# Swapping antibody residues against a DUF1905 domain-containing protein

The target is a DUF1905 domain-containing protein from Pseudomonadota.

Target: MLDETFRAKVWTQESTGAWHFVTLPANLSKRIRTLTAGQLKPFGSFRVKARTGLTRWETSLFHDSKRDAFLLPVKADVRRKEKIKIGDAIEVSVSFDLPG

Starting antibody Fv: VH: DVQLQESGPSLVKPSQTLSLTCSVTGDSVSRYSWSWIRKFPGNRLEYMGYVSAGGSTVYNPSLKSRISITRDTSKNQYYLDLNSVTTEDTATYYCANMDFDYWGQGTLVTVSA VL: DIVLTQSPATLSVTPGNSVSLSCRASQSVDFMLHWYQQKSHESPRLLIKFVTISLSGIPSRFSGSGSGTDFTLSINSVETEDFGMYFCQQSLSDHLTFGGGTKLEIK

Co-folded model of the target and the binder:
């Protein structure tokens, strides 16, 4: 079981973007890539449980080779409940079971 | 930059095994996942499966009884074997990397008596 | 299987006009939806991954939107090099699937 907490700014690809993301820190991304290297799916994704503030959600991390880091989607209902906007720095926890 | 290239026979007879090689340069087949995809006449794409960095495989359920994806890390290659082919397996076969930003050129394989 | 239904099957457009291509999933695929372009005699080219994230070198006139089951690829001011096939693909399940494609052709 991995359970890690980090701070990151919320961003989107487009000015009206429907999807918001945080980028995991480089050192955490490298560690996760090493721990999951044997089972990364196509598009470099795997399922995680996420938490910010009082809100939990299930989603996937995915590896972005351009950034050499993992990205985490922050769903619209999570943003509404936690009053999160583009540019905000948030504290996020991710957890997943290690295989074997 | 990563490059992928498919190779193998262009003609296979029904009931035989279709065997293809994907040769990779610029990255290692021992890392990430590596996929096979095919395109049928009429522009239909079908995902066939992948081999993971750990060597495990995941296959399209409709092909599961006939497909094998393997690799040789010393040659930096991975392979597709499709058993018991029929004319319905005629397609252009592609290999692709984990992020699908690099694809081979594709190789047309015709299954004909 | 998660079925992706693309519409229209064929879209005729005069260069300079804008178009939207639809992809609908039989069940939610969350944000795990990707778009490809394939021109005659070429390999598929990944344009957009995870609904909205453009790959390096993709013209800004291409953009993606949607969530859950309904997704759209938009091409603002279509250029002559944009004609060809467009496919959506989901990667939520271990059995990845493609849509049937939309052919974008000159009007």
């Amino acid at each position: 079981m991995l359970d890690e907490t980090f701070r990151a700014k919320v961003w989107t690809q487009e000015s009206t973007g429907a999807w918001h993301f945080v980028t995991l820190p480089a050192n955490l991304s490298k560690r996760i890539r090493t721990l999951t290297a044997g089972q990364l799916k196509p598009f470099g994704s795997f399922r995680v449980k996420a938490r910010t503030g009082l809100t939990r959600w299930e989603t996937s991390l995915f590896h972005d080779s351009k950034r050499d880091a993992f990205l985490l989607p922050v769903k619209a209902d999570v943003r509404r409940k936690e009053k999160i906007k583009i540019g905000d720095a948030i504290e996020v926890s991710v957890s997943f079971d290690l295989p074997g | 930059d990563v490059q992928l290239q498919e190779s193998g026979p262009s003609l296979v007879k029904p009931s035989q095994t279709l065997s293809l090689t994907c040769s990779v340069t610029g990255d290692s087949v021992s890392r990430y996942s590596w996929s096979w995809i095919r395109k049928f006449p009429g522009n239909r794409l079908e995902y066939m499966g992948y081999v993971s960095a750990g060597g495990s495989t995941v296959y399209n359920p409709s092909l599961k009884s006939r497909i094998s994806i393997t690799r040789d890390t010393s040659k930096n290659q991975y392979y597709l074997d499709l058993n018991s082919v029929t004319t319905e397996d005629t397609a252009t076969y592609y290999c692709a990397n984990m992020d699908f930003d690099y694809w081979g050129q594709g190789t047309l394989v015709t299954v004909s008596a | 299987d998660i079925v992706l239904t693309q519409s229209p099957a064929t879209l005729s457009v005069t260069p300079g006009n804008s178009v939207s291509l639809s992809c609908r999933a039989s069940q939610s695929v969350d944000f795990m939806l990707h778009w490809y372009q394939q021109k005659s005699h070429e390999s598929p080219r990944l344009l957009i991954k995870f609904v909205t994230i453009s790959l390096s070198g993709i013209p800004s006139r291409f953009s993606g939107s949607g969530s859950g089951t309904d997704f759209t690829l938009s091409i603002n001011s279509v250029e002559t090099e944009d004609f060809g096939m467009y496919f959506c693909q989901q990667s939520l399940s271990d059995h990845l699937t493609f849509g049937g494609g939309t052919k974008l052709e000159i009007k």

All structures and outcomes here come from computation, not experiment. Numbering is sequential along each chain, with H: and L: marking the binder's heavy and light chains and target residues left unprefixed.

## Round 1: H:G54F and L:H34L

Problem: H:G54 shares a backbone hydrogen bond with G38, and L:H34 rests against F43. Would phenylalanine and leucine, respectively, compromise the binder's hold?

Solution: Yes, the predicted hold weakens, so the starting design remains the incumbent, the best so far. H:F54 contacts A37 and G38 but loses the hydrogen bond, a possible cause. L:L34 still meets F43.

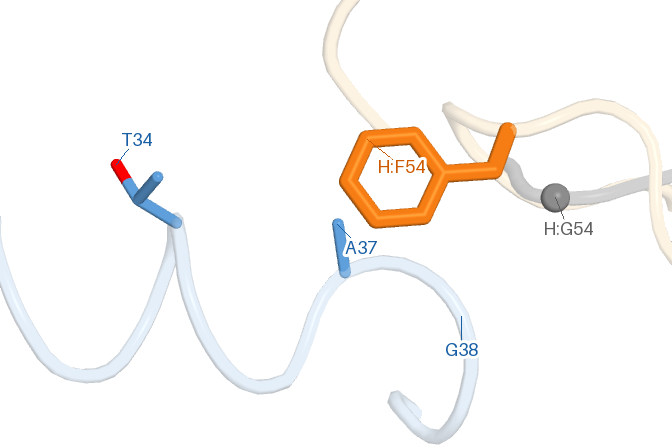
H:G54F near A37 and G38, with the old side chain gray, the new one orange and target residues blue. Each close-up shows one of several predicted models, with close polar atoms joined by dashes; some don't hold up in repeat predictions, and the text doesn't count them.

## Round 2: H:Y50F and H:F100N

Problem: H:Y50 leans on P42, and H:F100 covers P42 and F43. Are these swaps harmful or helpful to the complex?

Solution: Harmful, as modelled, and both are dropped. H:F50 keeps P42 and adds K41, but H:N100 makes no lasting contact, and H:M98 loses its backbone bond to F43. Removing the CDR-H3 ring may loosen that loop.

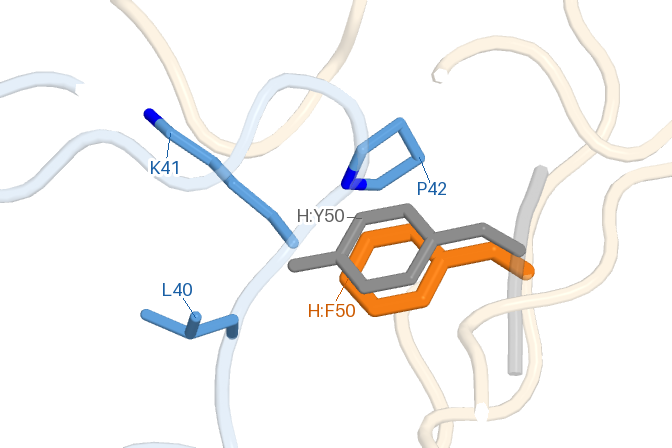
H:Y50F beside L40, K41 and P42.

## Round 3: H:S52A and L:I53M

Problem: H:S52 hydrogen-bonds to the G38 backbone, while L:I53 sits against F21 and F62. Is this variant a gain or a loss?

Solution: A predicted wash, so the incumbent stays. Alanine gives up the hydrogen bond, which appears dispensable, and methionine trades F62 for another hydrophobic partner, L71.

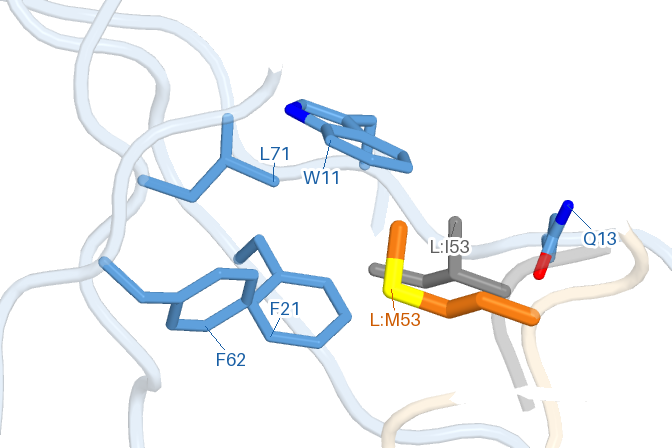
L:I53M among W11, F21, F62 and L71.

## Round 4: L:M32F and L:S56T

Problem: L:M32 grazes S45 and S60, and L:S56 grazes K66. Would these swaps loosen the hold?

Solution: Unlikely; the computed hold is about the same, and neither is kept. L:F32 picks up S60 as L:F31 releases it, perhaps an even exchange. L:T56 remains peripheral.

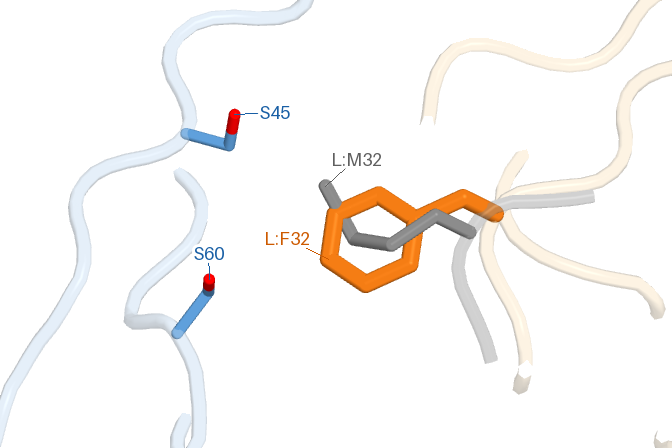
L:M32F beside S45 and S60.

## Round 5: H:S33F and L:H34M

Problem: H:S33, in CDR-H1, only brushes L40, K41 and P42, while L:H34 contacts F43. Do these hydrophobic replacements harm or help?

Solution: They are predicted to do great harm and are discarded. H:F33 presses against all three loop residues and L:M34 retains F43, but H:M98 loses L40. The ring may crowd the loop, or the histidine, now replaced in two losing variants, may matter.

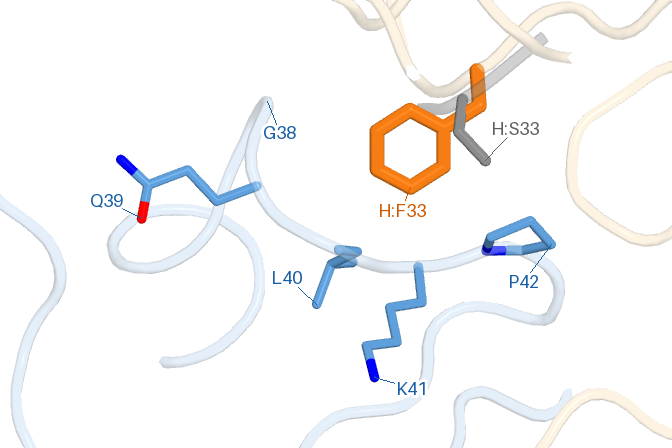
H:S33F by the target loop from G38 to P42.

## Round 6: H:S33A, H:S52G and L:T52N

Problem: H:S33 skims L40 through P42, H:S52 bonds to G38, and L:T52 lightly touches Q13, W19 and F21. Does binding gain or lose?

Solution: Neither, by prediction, and the incumbent stands. H:A33 stays marginal, H:G52 lets go of the target, and L:N52 meets A18. Neither serine hydroxyl seems essential.

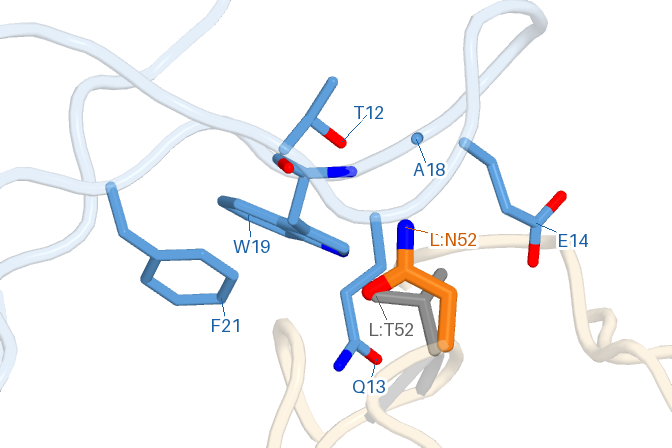
L:T52N near Q13, A18, W19 and F21.

## Round 7: H:Y32H and H:S35I

Problem: H:Y32 scarcely reaches R33, and H:S35 scarcely reaches P42. Would these CDR-H1 swaps compromise the hold?

Solution: Unlikely; the modelled hold hardly changes, so neither carries forward. H:H32 stays marginal, H:I35 settles against P42, H:S33 bonds to the L40 backbone, and L:D30 pairs with R47. These added contacts leave the flat result unexplained.

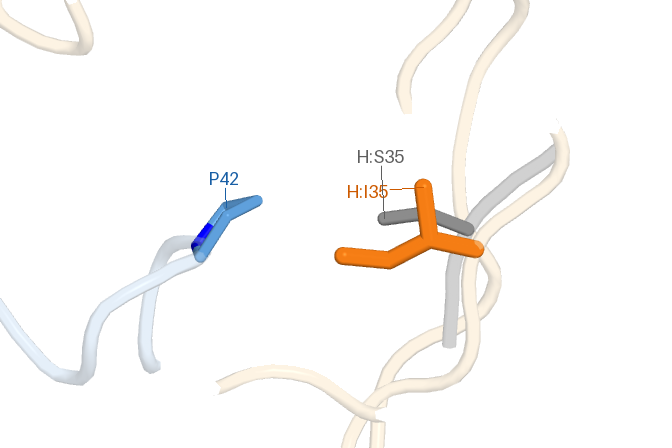
H:S35I next to P42.

## Round 8: H:S33H, L:F50W and L:S91T

Problem: H:S33 borders L40 through P42, L:F50 lies against F43 and F62, and L:S91 touches F43. Is enlarging all three harmful or helpful?

Solution: Harmful, by prediction, leaving the incumbent in place. H:H33 engages the loop and bonds to the L40 backbone, and both light-chain replacements keep their partners. However, L:Q89 loses F43 and L:I53 loses F62, suggesting that added bulk displaces neighbours.

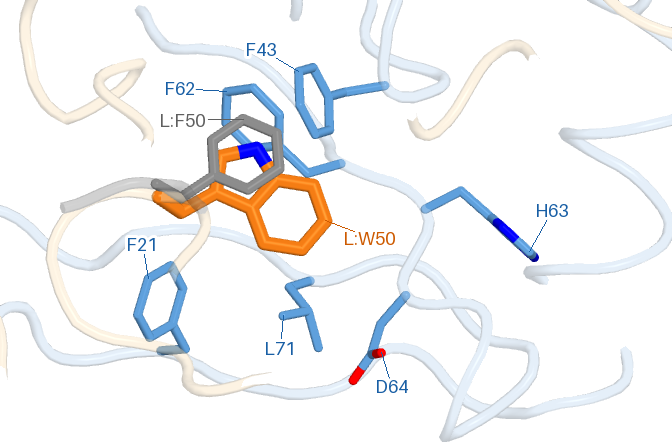
L:F50W near F43, F62 and H63.

## Round 9: H:S33R, H:S52E and H:D101W

Problem: H:S33 brushes the loop around K41, H:S52 bonds to G38, and H:D101 grazes S65. Is this trio a gain or a loss?

Solution: A large predicted loss, and it is rejected. No reliable binding arrangement emerges, so contacts cannot explain it. Long, positive arginine near K41 is one possible liability.

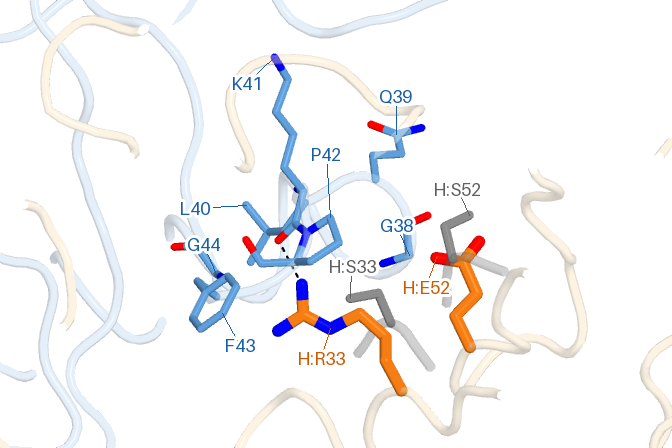
H:S33R and H:S52E with target residues G38 to G44.

## Round 10: H:M98F, H:D99E and L:F50W

Problem: H:M98 contacts L40, P42 and G44 and shares a backbone bond with F43. H:D99 bonds to S65, and L:F50 meets F43 and F62. Would these swaps weaken the hold?

Solution: Unlikely; the expected hold is similar, and the incumbent remains. H:F98 keeps G44 and the backbone bond, H:E99 switches to H63, and L:W50 adds S45. Tryptophan is tolerated here, so it may not explain round 8 by itself.

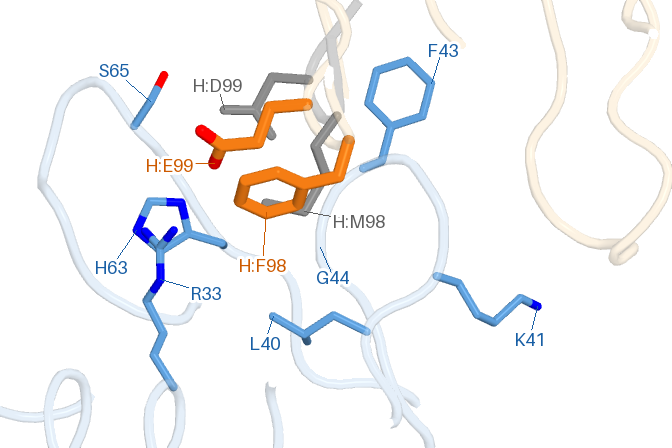
H:M98F and H:D99E near F43, G44, H63 and S65.

## Round 11: H:S52N and H:M98E

Problem: H:S52 bonds to G38, while H:M98 lies along L40, P42 and G44 and bonds to F43. Are polar replacements harmful or helpful?

Solution: Roughly neutral, as computed, so neither is retained. Both hydrogen bonds survive, and H:E98 forms a salt bridge with R33, perhaps offsetting its lost packing against L40 and P42.

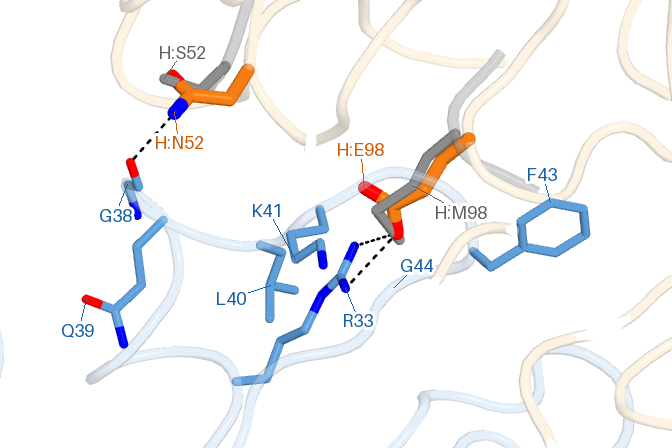
H:M98E and H:S52N near R33, G38, F43 and G44.

## Round 12: H:S33L and H:D99E

Problem: H:S33 makes only glancing contact with L40 through P42, and H:D99 bonds to S65. Is lengthening both a gain or a loss?

Solution: A predicted gain, making this the new incumbent. H:L33 nestles against K41 and P42, H:E99 bonds to both H63 and S65, and L:I53 gains W11. Leucine plausibly fills space without a ring's bulk while glutamate reaches farther, although neither swap is tested alone.

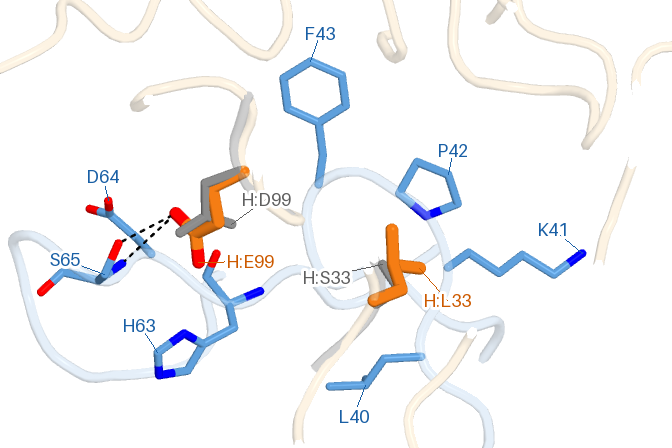
H:D99E and H:S33L near K41, P42, H63 and S65.

## Round 13: H:L33I, L:F31I and L:S54T

Problem: H:L33 contacts K41 and P42; L:F31 covers W19, S60, F62 and P73; and the L:S54 backbone bonds to K66. Would these swaps compromise the hold?

Solution: Unlikely; the predicted hold is comparable, and the incumbent stays. H:I33 adds L40, L:I31 exchanges S60 and F62 for F21, and L:T54 keeps its bond, though H:E99 loses its bond to H63. Similar hydrophobic coverage may suffice.

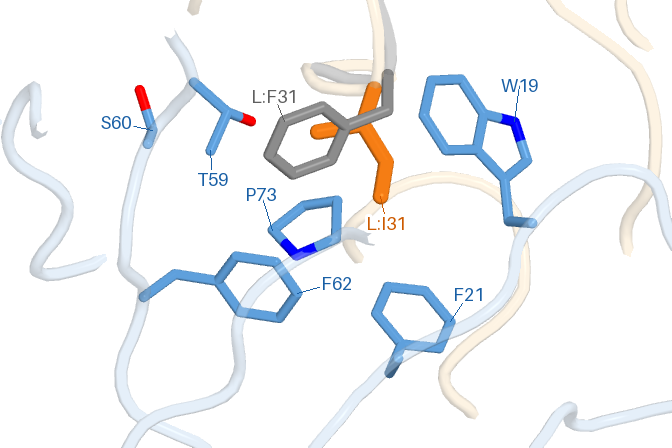
L:F31I among W19, F21, F62 and P73.

## Round 14: H:D101R and L:D94Y

Problem: H:D101 just reaches S65, and L:D94, in CDR-L3, forms a salt bridge with K41. Is replacing both acids harmful or helpful?

Solution: Harmful in the modelled complex, so both aspartates stay. H:R101 finds no stable partner, and L:Y94 lies against K41 without balancing its charge. The missing salt bridge is a likely contributor.

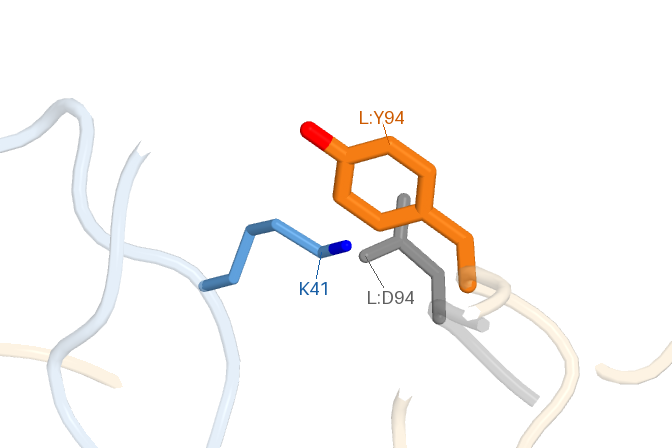
L:D94Y beside K41.

## Round 15: H:S56T, H:M98E and L:L55A

Problem: H:M98 touches L40 and G44 and bonds to the F43 backbone, while H:S56 and L:L55 have no persistent target contacts. Is this variant a gain or a loss?

Solution: A computed gain, and all three swaps join the incumbent. H:E98 pairs with R33 and keeps the F43 bond, while H:T56 and L:A55 remain unengaged. The H:R31 and L:S54 backbones gain bonds to R33 and Q13, respectively. The salt bridge may help, but it also forms in neutral round 11, so the background or companion swaps probably matter.

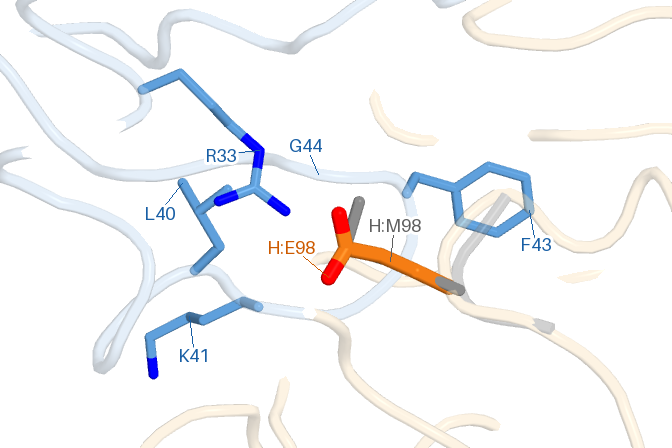
H:M98E near R33, F43 and G44.

## Round 16: H:L33M and H:E99Y

Problem: H:L33 rests on K41 and P42, and H:E99 bonds to H63 and S65 near the similarly charged D64. Would these swaps loosen the hold?

Solution: Yes, a weaker hold is predicted, and both are set aside. H:M33 loses K41. H:Y99 contacts F43 and G44 and still bonds to H63, but gives up S65. The newly gained backbone bonds to R33 and Q13 also vanish. These losses may outweigh any relief of charge repulsion.

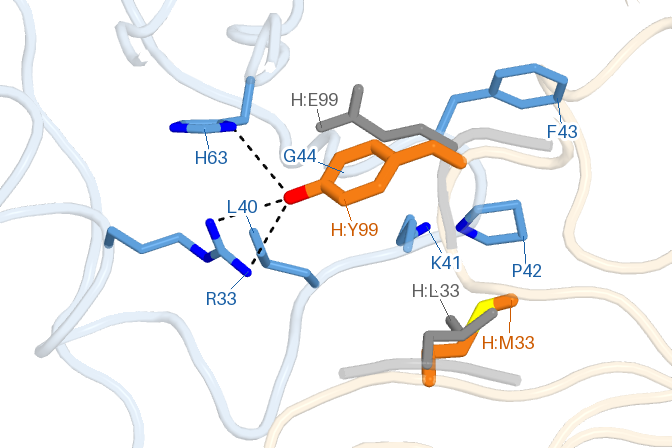
H:E99Y and H:L33M near K41, P42, F43 and H63.

## Round 17: H:Y50W and H:F100Y

Problem: H:Y50 touches P42, and H:F100 touches P42 and F43. Is exchanging these aromatics harmful or helpful?

Solution: Helpful, by prediction, and both enter the incumbent. H:W50 stays on P42 while H:Y100 moves to H63 and S65. H:E99 takes over the R33 salt bridge from H:E98, which also loses its F43 backbone bond, and both glutamates now lie against F43. A rearranged CDR-H3, a broader ring on P42, or both may account for the gain.

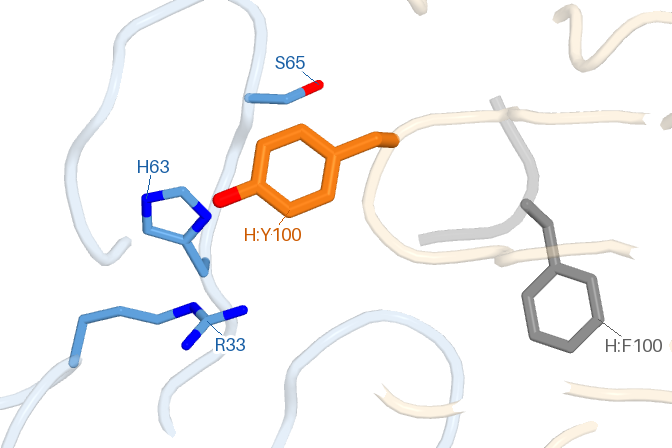
H:F100Y near R33, H63 and S65, with the old binder laid onto the new pose.

## The resulting design

The round 17 incumbent is the best overall and is predicted to bind far better than the start. It carries H:S33L, H:Y50W, H:S56T, H:M98E, H:D99E, H:F100Y and L:L55A.

Final sequence: VH: DVQLQESGPSLVKPSQTLSLTCSVTGDSVSRYLWSWIRKFPGNRLEYMGWVSAGGTTVYNPSLKSRISITRDTSKNQYYLDLNSVTTEDTATYYCANEEYDYWGQGTLVTVSA VL: DIVLTQSPATLSVTPGNSVSLSCRASQSVDFMLHWYQQKSHESPRLLIKFVTISASGIPSRFSGSGSGTDFTLSINSVETEDFGMYFCQQSLSDHLTFGGGTKLEIK

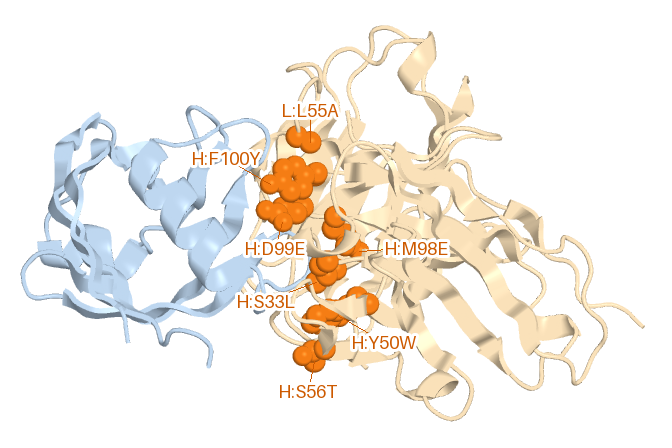
The final complex, with the target pale blue, the binder pale orange and side chains that differ from the start as orange spheres.

## What does this target want from a binder?

The predictions favor close packing around P42 and F43. H:L33, H:W50 and L:L96 meet the proline, while L:H34, L:Y36, L:L46, L:F50, L:Q89 and L:S91 surround the phenylalanine. Hydrophobic L:F31, L:V51 and L:I53 cover the aromatic patch of W19, F21 and F62.

The favored designs have a branched aliphatic side chain at H:33 and aromatics at H:50 and H:100. They also carry acids: L:D94 for K41, and glutamates at H:98 and H:99, one of which pairs with R33. L:K49 supplies the positive partner for D64.

The predictions argue against rings or arginine at H:33, a small polar residue at H:100, and replacing L:H34 or the acids at L:94 and H:99. Because every round combines swaps, each of these single-position preferences remains an inference.